The target is the flagellar secretion chaperone FliS from Bacillota.

Target sequence: MVQSGANAYMNNSVSTASPQELTLMLYNGAIKFANQGLVELDNKNIEKVNNNLMRVQDIISEFRITLNRDVPIAKEMDKLYEYMIWRLTEANMSKDKAMVEEVIEMLRELRDTWKEAMKLAKTGNKPASGE

Starting nanobody, numbered sequentially along the chain: QVQLQESGGGLVQAGGSLRLSCAASAALSSFLSVGWYRQAPGKERAAAAAATFGGTTRAADSVKGRFTISRDNAKNTVYLQMNSLKPEDTAVYYCAAFDILADFKRYWGQGTQVTVSS

In silico complex, binder last:
């Protein structure tokens, strides 16, 4: 396996990935770091807990920057992102696994909602105006 | 390690304009987003404007219509055009870039001071 091509491929992956795929990568990355935070809570490694939870917050902040705020669902998603950033600060201060688990569940729900929205846009279906 | 270097800050009268530049040591196409944050005295650092890889731009409500972000991929440079400046725009302005493929790392510049006098 050629290792030198991996870095070039990764850069090209950003260039070739759809905006929807990049959003899914962000969700999955945030979930990854949050789960790593849980592992380090079990390991009692305070430094790694802090680092992992801050990485989750960094990714959520990128959601807020990249969010298309012209669509109605974006306002609801941004409120949830703001809550999650706050909750992760609380979790990091208290070292509380349940707070991290709450955020993981929210991230998974948002990811799944995003996947469903992608399906609806892809099929051309739009909900009737009565929702 | 990506390096970002801001320039173009300075002192300007209210109502004036300023253009900030941010030179990146890597291709801008390798970042999911590039943007400008600012930190006013006694306040937290906050996003001012951002551009995604796909070309979508965002601006904070407080600067919408006055600040325009752009980039020159050939020069690996991000710009912030700031028009109709107000004293409340006084802050240290930071360039930032987010690299999803570098394990979701965000890079920061060292900042450039913008001061808007009344």
């Amino acid at each position: 396996m050629v290792q030198s091509g991996a870095n070039a491929y990764m850069n090209n992956s950003v260039s070739t990935a759809s905006p929807q795929e990049l959003t899914l990568m962000l969700y999955n990355g945030a979930i990854k770091f949050a789960n790593q935070g849980l592992v380090e809570l079990d390991n009692k490694n305070i430094e790694k807990v802090n680092n992992n939870l801050m990485r989750v917050q960094d990714i959520i902040s990128e959601f807020r920057i990249t969010l298309n705020r012209d669509v109605p669902i974006a306002k609801e998603m941004d409120k949830l992102y703001e809550y999650m950033i706050w909750r992760l600060t609380e979790a990091n201060m208290s070292k509380d696994k349940a707070m991290v688990e709450e955020v993981i569940e929210m991230l998974r729900e948002l990811r799944d909602t995003w996947k469903e929205a992608m399906k609806l846009a892809k099929t051309g279906n739009k909900p009737a105006s009565g929702e | 390690q990506v390096q970002l270097q801001e320039s173009g800050g300075g002192l300007v009268q209210a109502g004036g304009s300023l253009r900030l530049s941010c030179a990146a040591s890597a291709a801008l196409s390798s970042f999911l987003s590039v943007g400008w944050y600012r930190q006013a005295p006694g306040k937290e650092r906050a996003a001012a404007a951002a551009a995604t890889f796909g070309g979508t731009t965002r601006a904070a409500d407080s600067v919408k219509g006055r600040f325009t972000i752009s980039r020159d991929n050939a020069k690996n440079t991000v710009y912030l055009q700031m028009n109709s400046l107000k004293p409340e725009d006084t802050a240290v302005y930071y360039c930032a870039a987010f690299d999803i493929l570098a394990d979701f790392k965000r890079y920061w510049g060292q900042g450039t001071q913008v001061t808007v006098s009344s």

All structures and binding outcomes here are computed predictions, with no measurements behind them.

## Variant 1: L32Q + S33T + D103N

In the binder's CDR1, Leu32 touches target Leu22, Leu26 and Thr66, and Ser33 hydrogen-bonds to target Glu62. In CDR3, Asp103 forms salt bridges with target Lys32 and Arg55 and rests against Phe33.

Predicted binding is essentially unchanged, so the starting design remains the parent sequence. Gln32 shifts to target Val14, Thr33 keeps the hydrogen bond, and Asn103 loses the salt bridges but still meets target Phe33. Gains and losses may cancel.

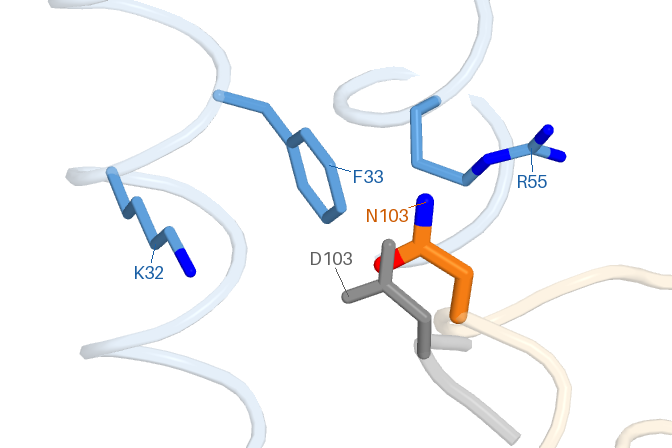
D103N beside target Lys32, Phe33 and Arg55, with the old side chain gray, the new one orange and target residues blue. In every panel, a dashed line is a polar contact in that particular model; a bond that most other predictions lack is treated as absent in the text.

## Variant 2: F98Y + D103M

Phe98 in CDR3 lies against target Leu26, Ile59 and Glu62, while Asp103 pairs with target Lys32 and Arg55.

Predicted binding is much weaker, and the binder cannot be placed reliably. An added hydroxyl in a partly nonpolar site could be responsible, as could the lost charge.

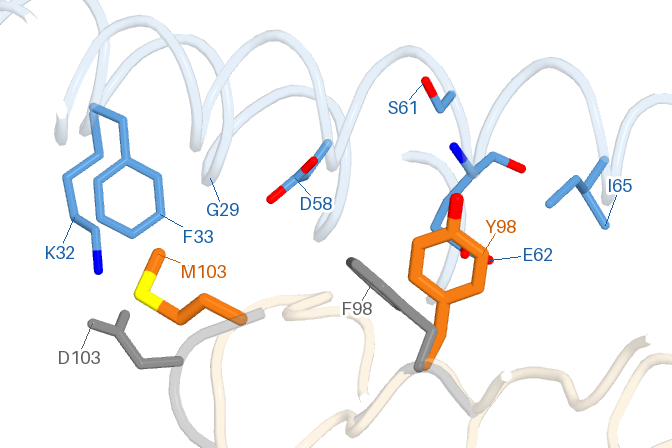
F98Y + D103M overlaid on the parent pose, near target Lys32, Phe33, Asp58 and Glu62.

## Variant 3: F53R + F98P + I100L

Phe53 in CDR2 touches target Val14 and Ser15. Phe98 and Ile100 together cover the target's hydrophobic Leu22, Met25, Leu26 and Ile59.

These swaps weaken predicted binding. Arg53 hydrogen-bonds to the backbone of target Ser15, but Pro98 reaches only target Glu62, and Leu100 only target Val14. Uncovering the hydrophobic patch is a plausible cause.

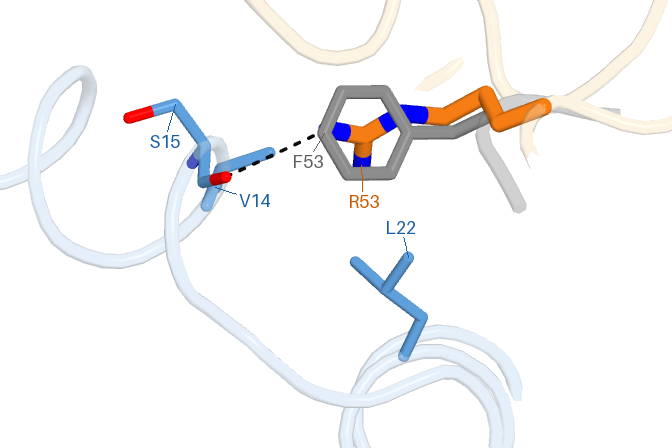
F53R with target Val14, Ser15 and Leu22.

## Variant 4: D103G

This swap removes the CDR3 side chain that meets target Lys32, Phe33 and Arg55.

The result is weaker predicted binding. Gly103 retains only the backbone hydrogen bond to target Arg55. Asparagine also lacks the salt bridges, so the lost packing against target Phe33 or glycine's flexibility may matter, although the companion swaps in variant 1 could mask a cost of losing the charge.

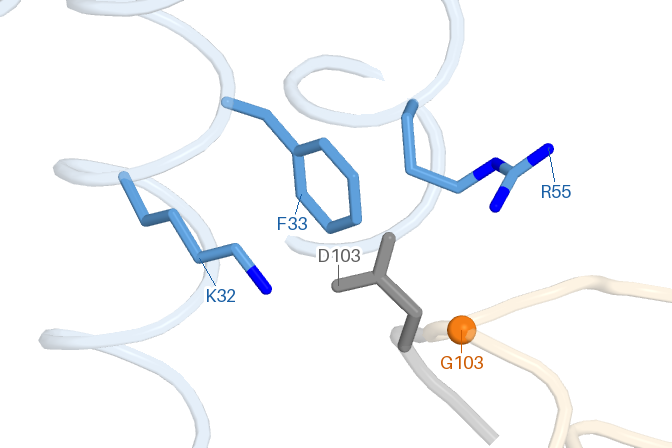
D103G with target Lys32, Phe33 and Arg55.

## Variant 5: F98I

Isoleucine replaces the binder ring that sits against target Leu26, Ile59 and Glu62.

This swap alone makes predicted binding far weaker, leaving no dependable pose to inspect. Hydrophobicity is apparently not enough: the site probably suits a flat ring better than a shorter, branched side chain.

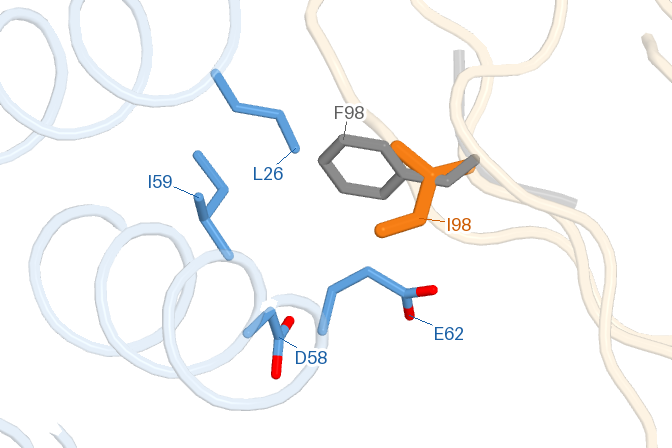
F98I with target Leu26, Asp58, Ile59 and Glu62.

## Variant 6: L32Y + A102D

Binder Leu32 contacts target Leu22, Leu26 and Thr66, whereas Ala102 in CDR3 has no steady partner.

Predicted binding is stronger, and both swaps enter the parent sequence. Tyr32 keeps both target leucines and meets Glu62, while Asp102 stays unengaged. A larger ring with a polar tip may suit this boundary between nonpolar and charged surface, but neither swap is tested alone.

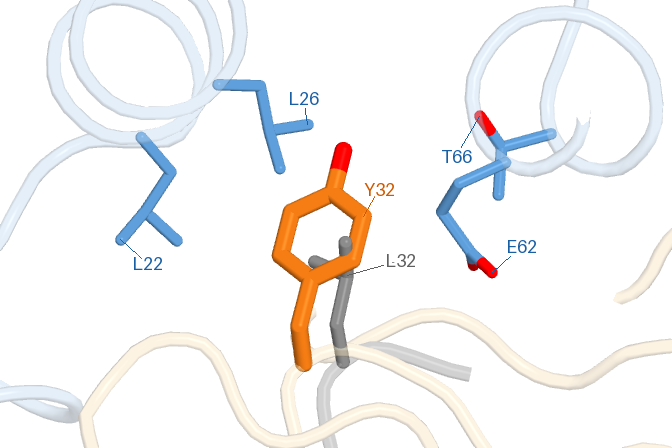
L32Y with target Leu22, Leu26, Glu62 and Thr66.

## Variant 7: F104W

Phe104 in CDR3 nestles among target Met25, Leu26, Gly29, Phe33 and Ile59.

With tryptophan there, predicted binding is weaker. Trp104 keeps those neighbors and leans on target Arg55, but binder Asp103 loses its salt bridges. The bulkier ring probably displaces the adjoining part of the loop.

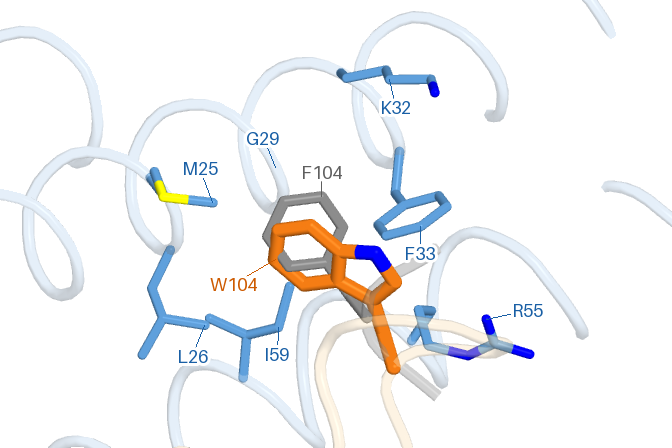
F104W among target Met25, Leu26, Gly29, Phe33, Arg55 and Ile59.

## Variant 8: L28I + L101G + K105R

Leu28 in CDR1 makes no lasting target contact. In CDR3, Leu101 touches target Val14 and Lys105 grazes target Arg55.

The combination strengthens predicted binding and becomes the parent sequence. Ile28 remains uninvolved, Gly101 only brushes target Val14, and Arg105 sits near the like charge of target Arg55. These contacts do not explain the gain.

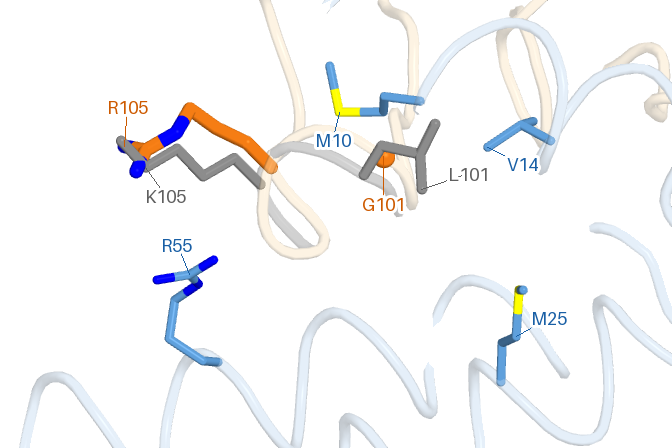
L101G + K105R with target Met10, Val14, Met25 and Arg55.

## Variant 9: T52S + R58F + F104E

In CDR2, Thr52 touches target Thr66, and Arg58 lies along target Thr66 to Asn68, hydrogen-bonding to the Leu67 backbone. Binder Phe104 fills the hollow at target Gly29.

Much weaker predicted binding follows, with no trustworthy pose. Burying glutamate among nonpolar residues is probably costly, and Phe58 cannot supply arginine's hydrogen bond, but the effects cannot be separated.

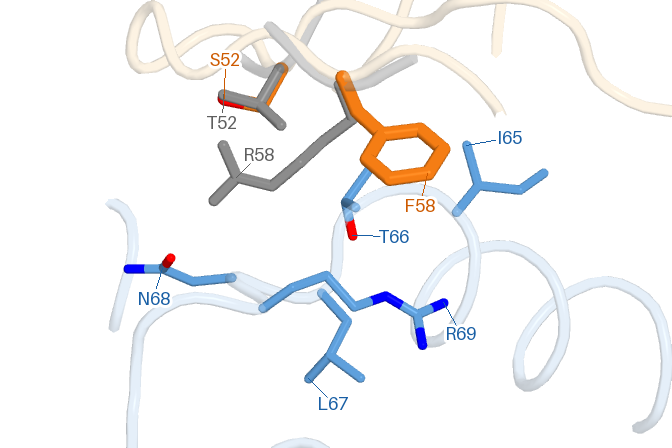
T52S + R58F overlaid on the parent pose, near target Ile65, Thr66, Leu67 and Asn68.

## Variant 10: F98K + I100W

Binder Phe98 meets target Leu26, Ile59 and Glu62, and binder Ile100 meets target Leu22, Met25 and Leu26.

Predicted binding weakens sharply, and no convincing complex emerges. Lysine brings charge to a largely hydrophobic patch, and tryptophan may overcrowd it.

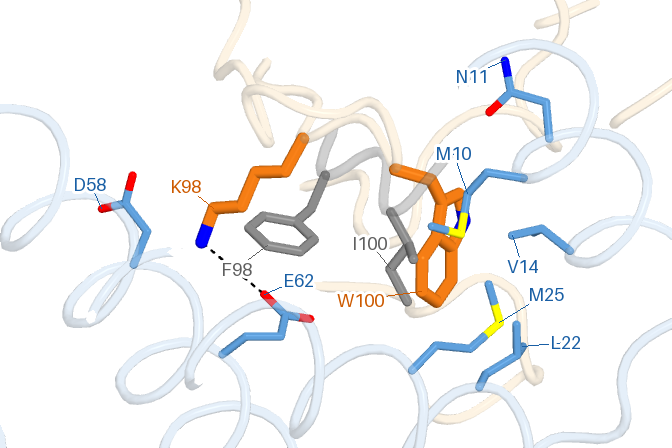
F98K + I100W with target Val14, Leu22, Met25, Asp58 and Glu62.

## Variant 11: F98L + D102T + R106K

Within CDR3, Phe98 spans target Leu26, Ile59 and Glu62, and Asp102 has no steady contact. Arg106 forms salt bridges with target Asp58 and Glu62 and hydrogen-bonds to the Asp58 backbone.

This variant is predicted to bind more weakly. Leu98 misses target Ile59, and Lys106 keeps the bridge to target Glu62 but merely touches Asp58. Lost packing and lysine's more limited hydrogen bonding may both contribute.

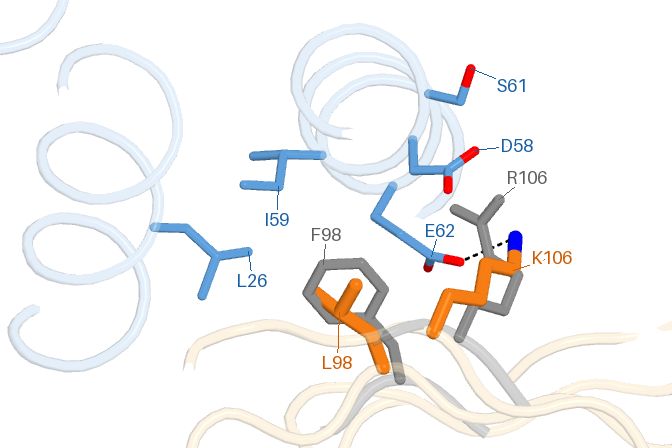
F98L + R106K with target Leu26, Asp58, Ile59 and Glu62.

## Variant 12: F53Y + D103H + R106N

In the parent sequence, Phe53 touches target Ser15 and Leu22, Asp103 pairs with target Lys32, and Arg106 pairs with target Asp58 and Glu62.

Predicted binding comes out far weaker. Tyr53 keeps only target Leu22, His103 only its backbone bond to target Arg55, and Asn106 scarcely reaches target Glu62. Losing salt bridges at both CDR3 positions is a likely cause.

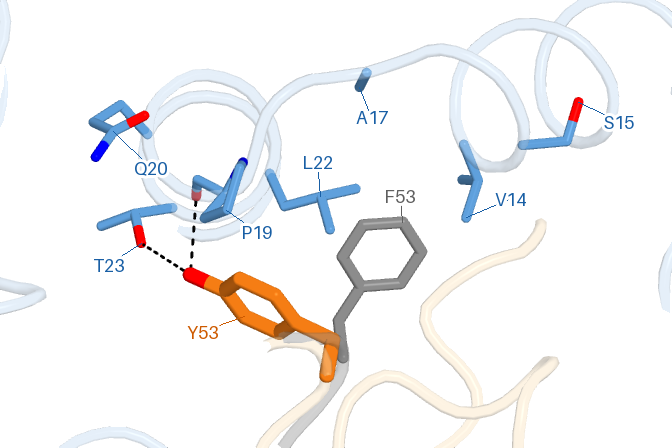
F53Y with target Val14, Ser15, Ala17, Leu22 and Thr23.

## Variant 13: G101L

Binder Gly101, which only skims target Val14, reverts to leucine.

Predicted binding holds about level, and the parent sequence keeps glycine. Leu101 rests on target Met10 and Val14, apparently to little benefit. The gain in variant 8 therefore probably comes from L28I, K105R or both.

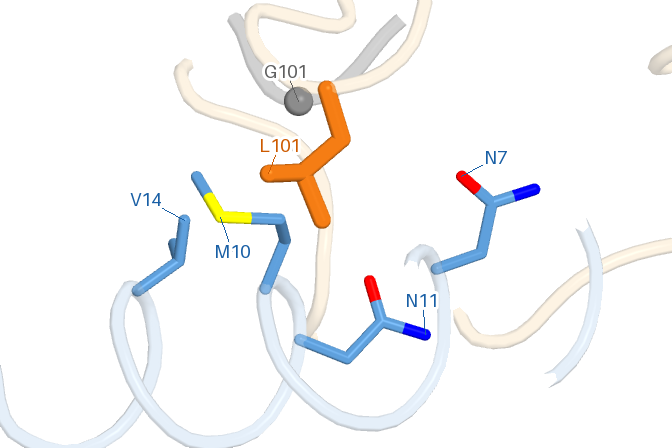
G101L with target Asn7, Met10, Asn11 and Val14.

## Variant 14: S33K + F98Y

Binder Ser33 and Phe98 converge on target Glu62, the first through a hydrogen bond and the second through packing.

Together the swaps leave predicted binding much weaker and the pose uncertain. Lysine may be too long here despite its complementary charge. F98Y also appears in variant 2, which casts suspicion on the hydroxyl without isolating it.

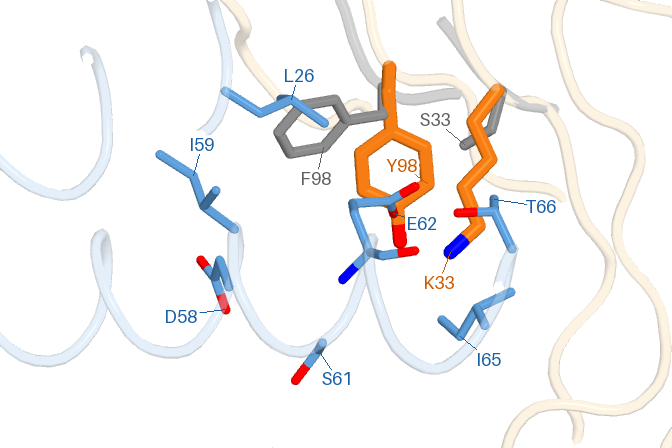
S33K + F98Y overlaid on the parent pose, near target Leu26, Ile59, Glu62 and Ile65.

## Variant 15: S33T

This swap adds a methyl group to binder Ser33, the CDR1 residue hydrogen-bonded to target Glu62.

Predicted binding is stronger, and the swap is kept. Thr33 preserves the bond and also touches target Ile65, while binder Phe98 gains contact with target Asp58. The methyl likely adds packing without sacrificing the polar contact, a benefit that the other swaps in variant 1 may offset.

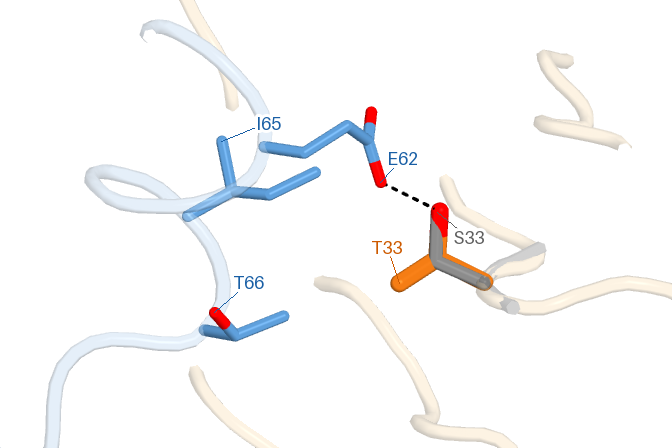
S33T with target Glu62, Ile65 and Thr66.

## What FliS wants from a binder

The best design is variant 15, carrying L28I + L32Y + S33T + L101G + A102D + K105R, with far stronger predicted binding than the start.

Final sequence: QVQLQESGGGLVQAGGSLRLSCAASAAISSFYTVGWYRQAPGKERAAAAAATFGGTTRAADSVKGRFTISRDNAKNTVYLQMNSLKPEDTAVYYCAAFDIGDDFRRYWGQGTQVTVSS

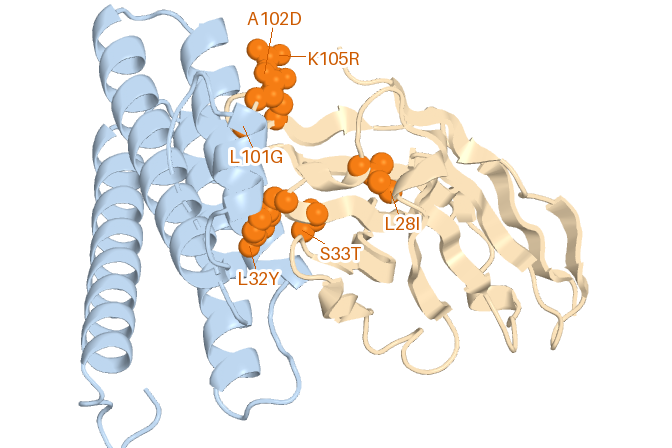
The final complex, with FliS pale blue, the binder pale orange and side chains that differ from the start as orange spheres.

The predictions favor a hydrophobic center: binder Phe98 over target Leu26 and Ile59, binder Phe104 beside target Gly29 and Phe33, and binder Tyr32 and Ile100 on target Leu22 and Leu26.

Around it they favor matched polar groups. Binder Asp103 faces target Lys32 and Arg55, binder Arg106 faces target Asp58 and Glu62, and binder Thr33 offers a small hydroxyl-bearing side chain to target Glu62. Binder Arg58 holds the target backbone at Thr66 and Leu67, though its contribution is never isolated. Binder position 101 accepts glycine or leucine.

The predictions argue most consistently against replacing binder Phe98. They also disfavor tryptophan at 104 and glycine at 103 and, on the evidence of combined swaps only, a charge at 104, lysine at 33 and the loss of Arg106.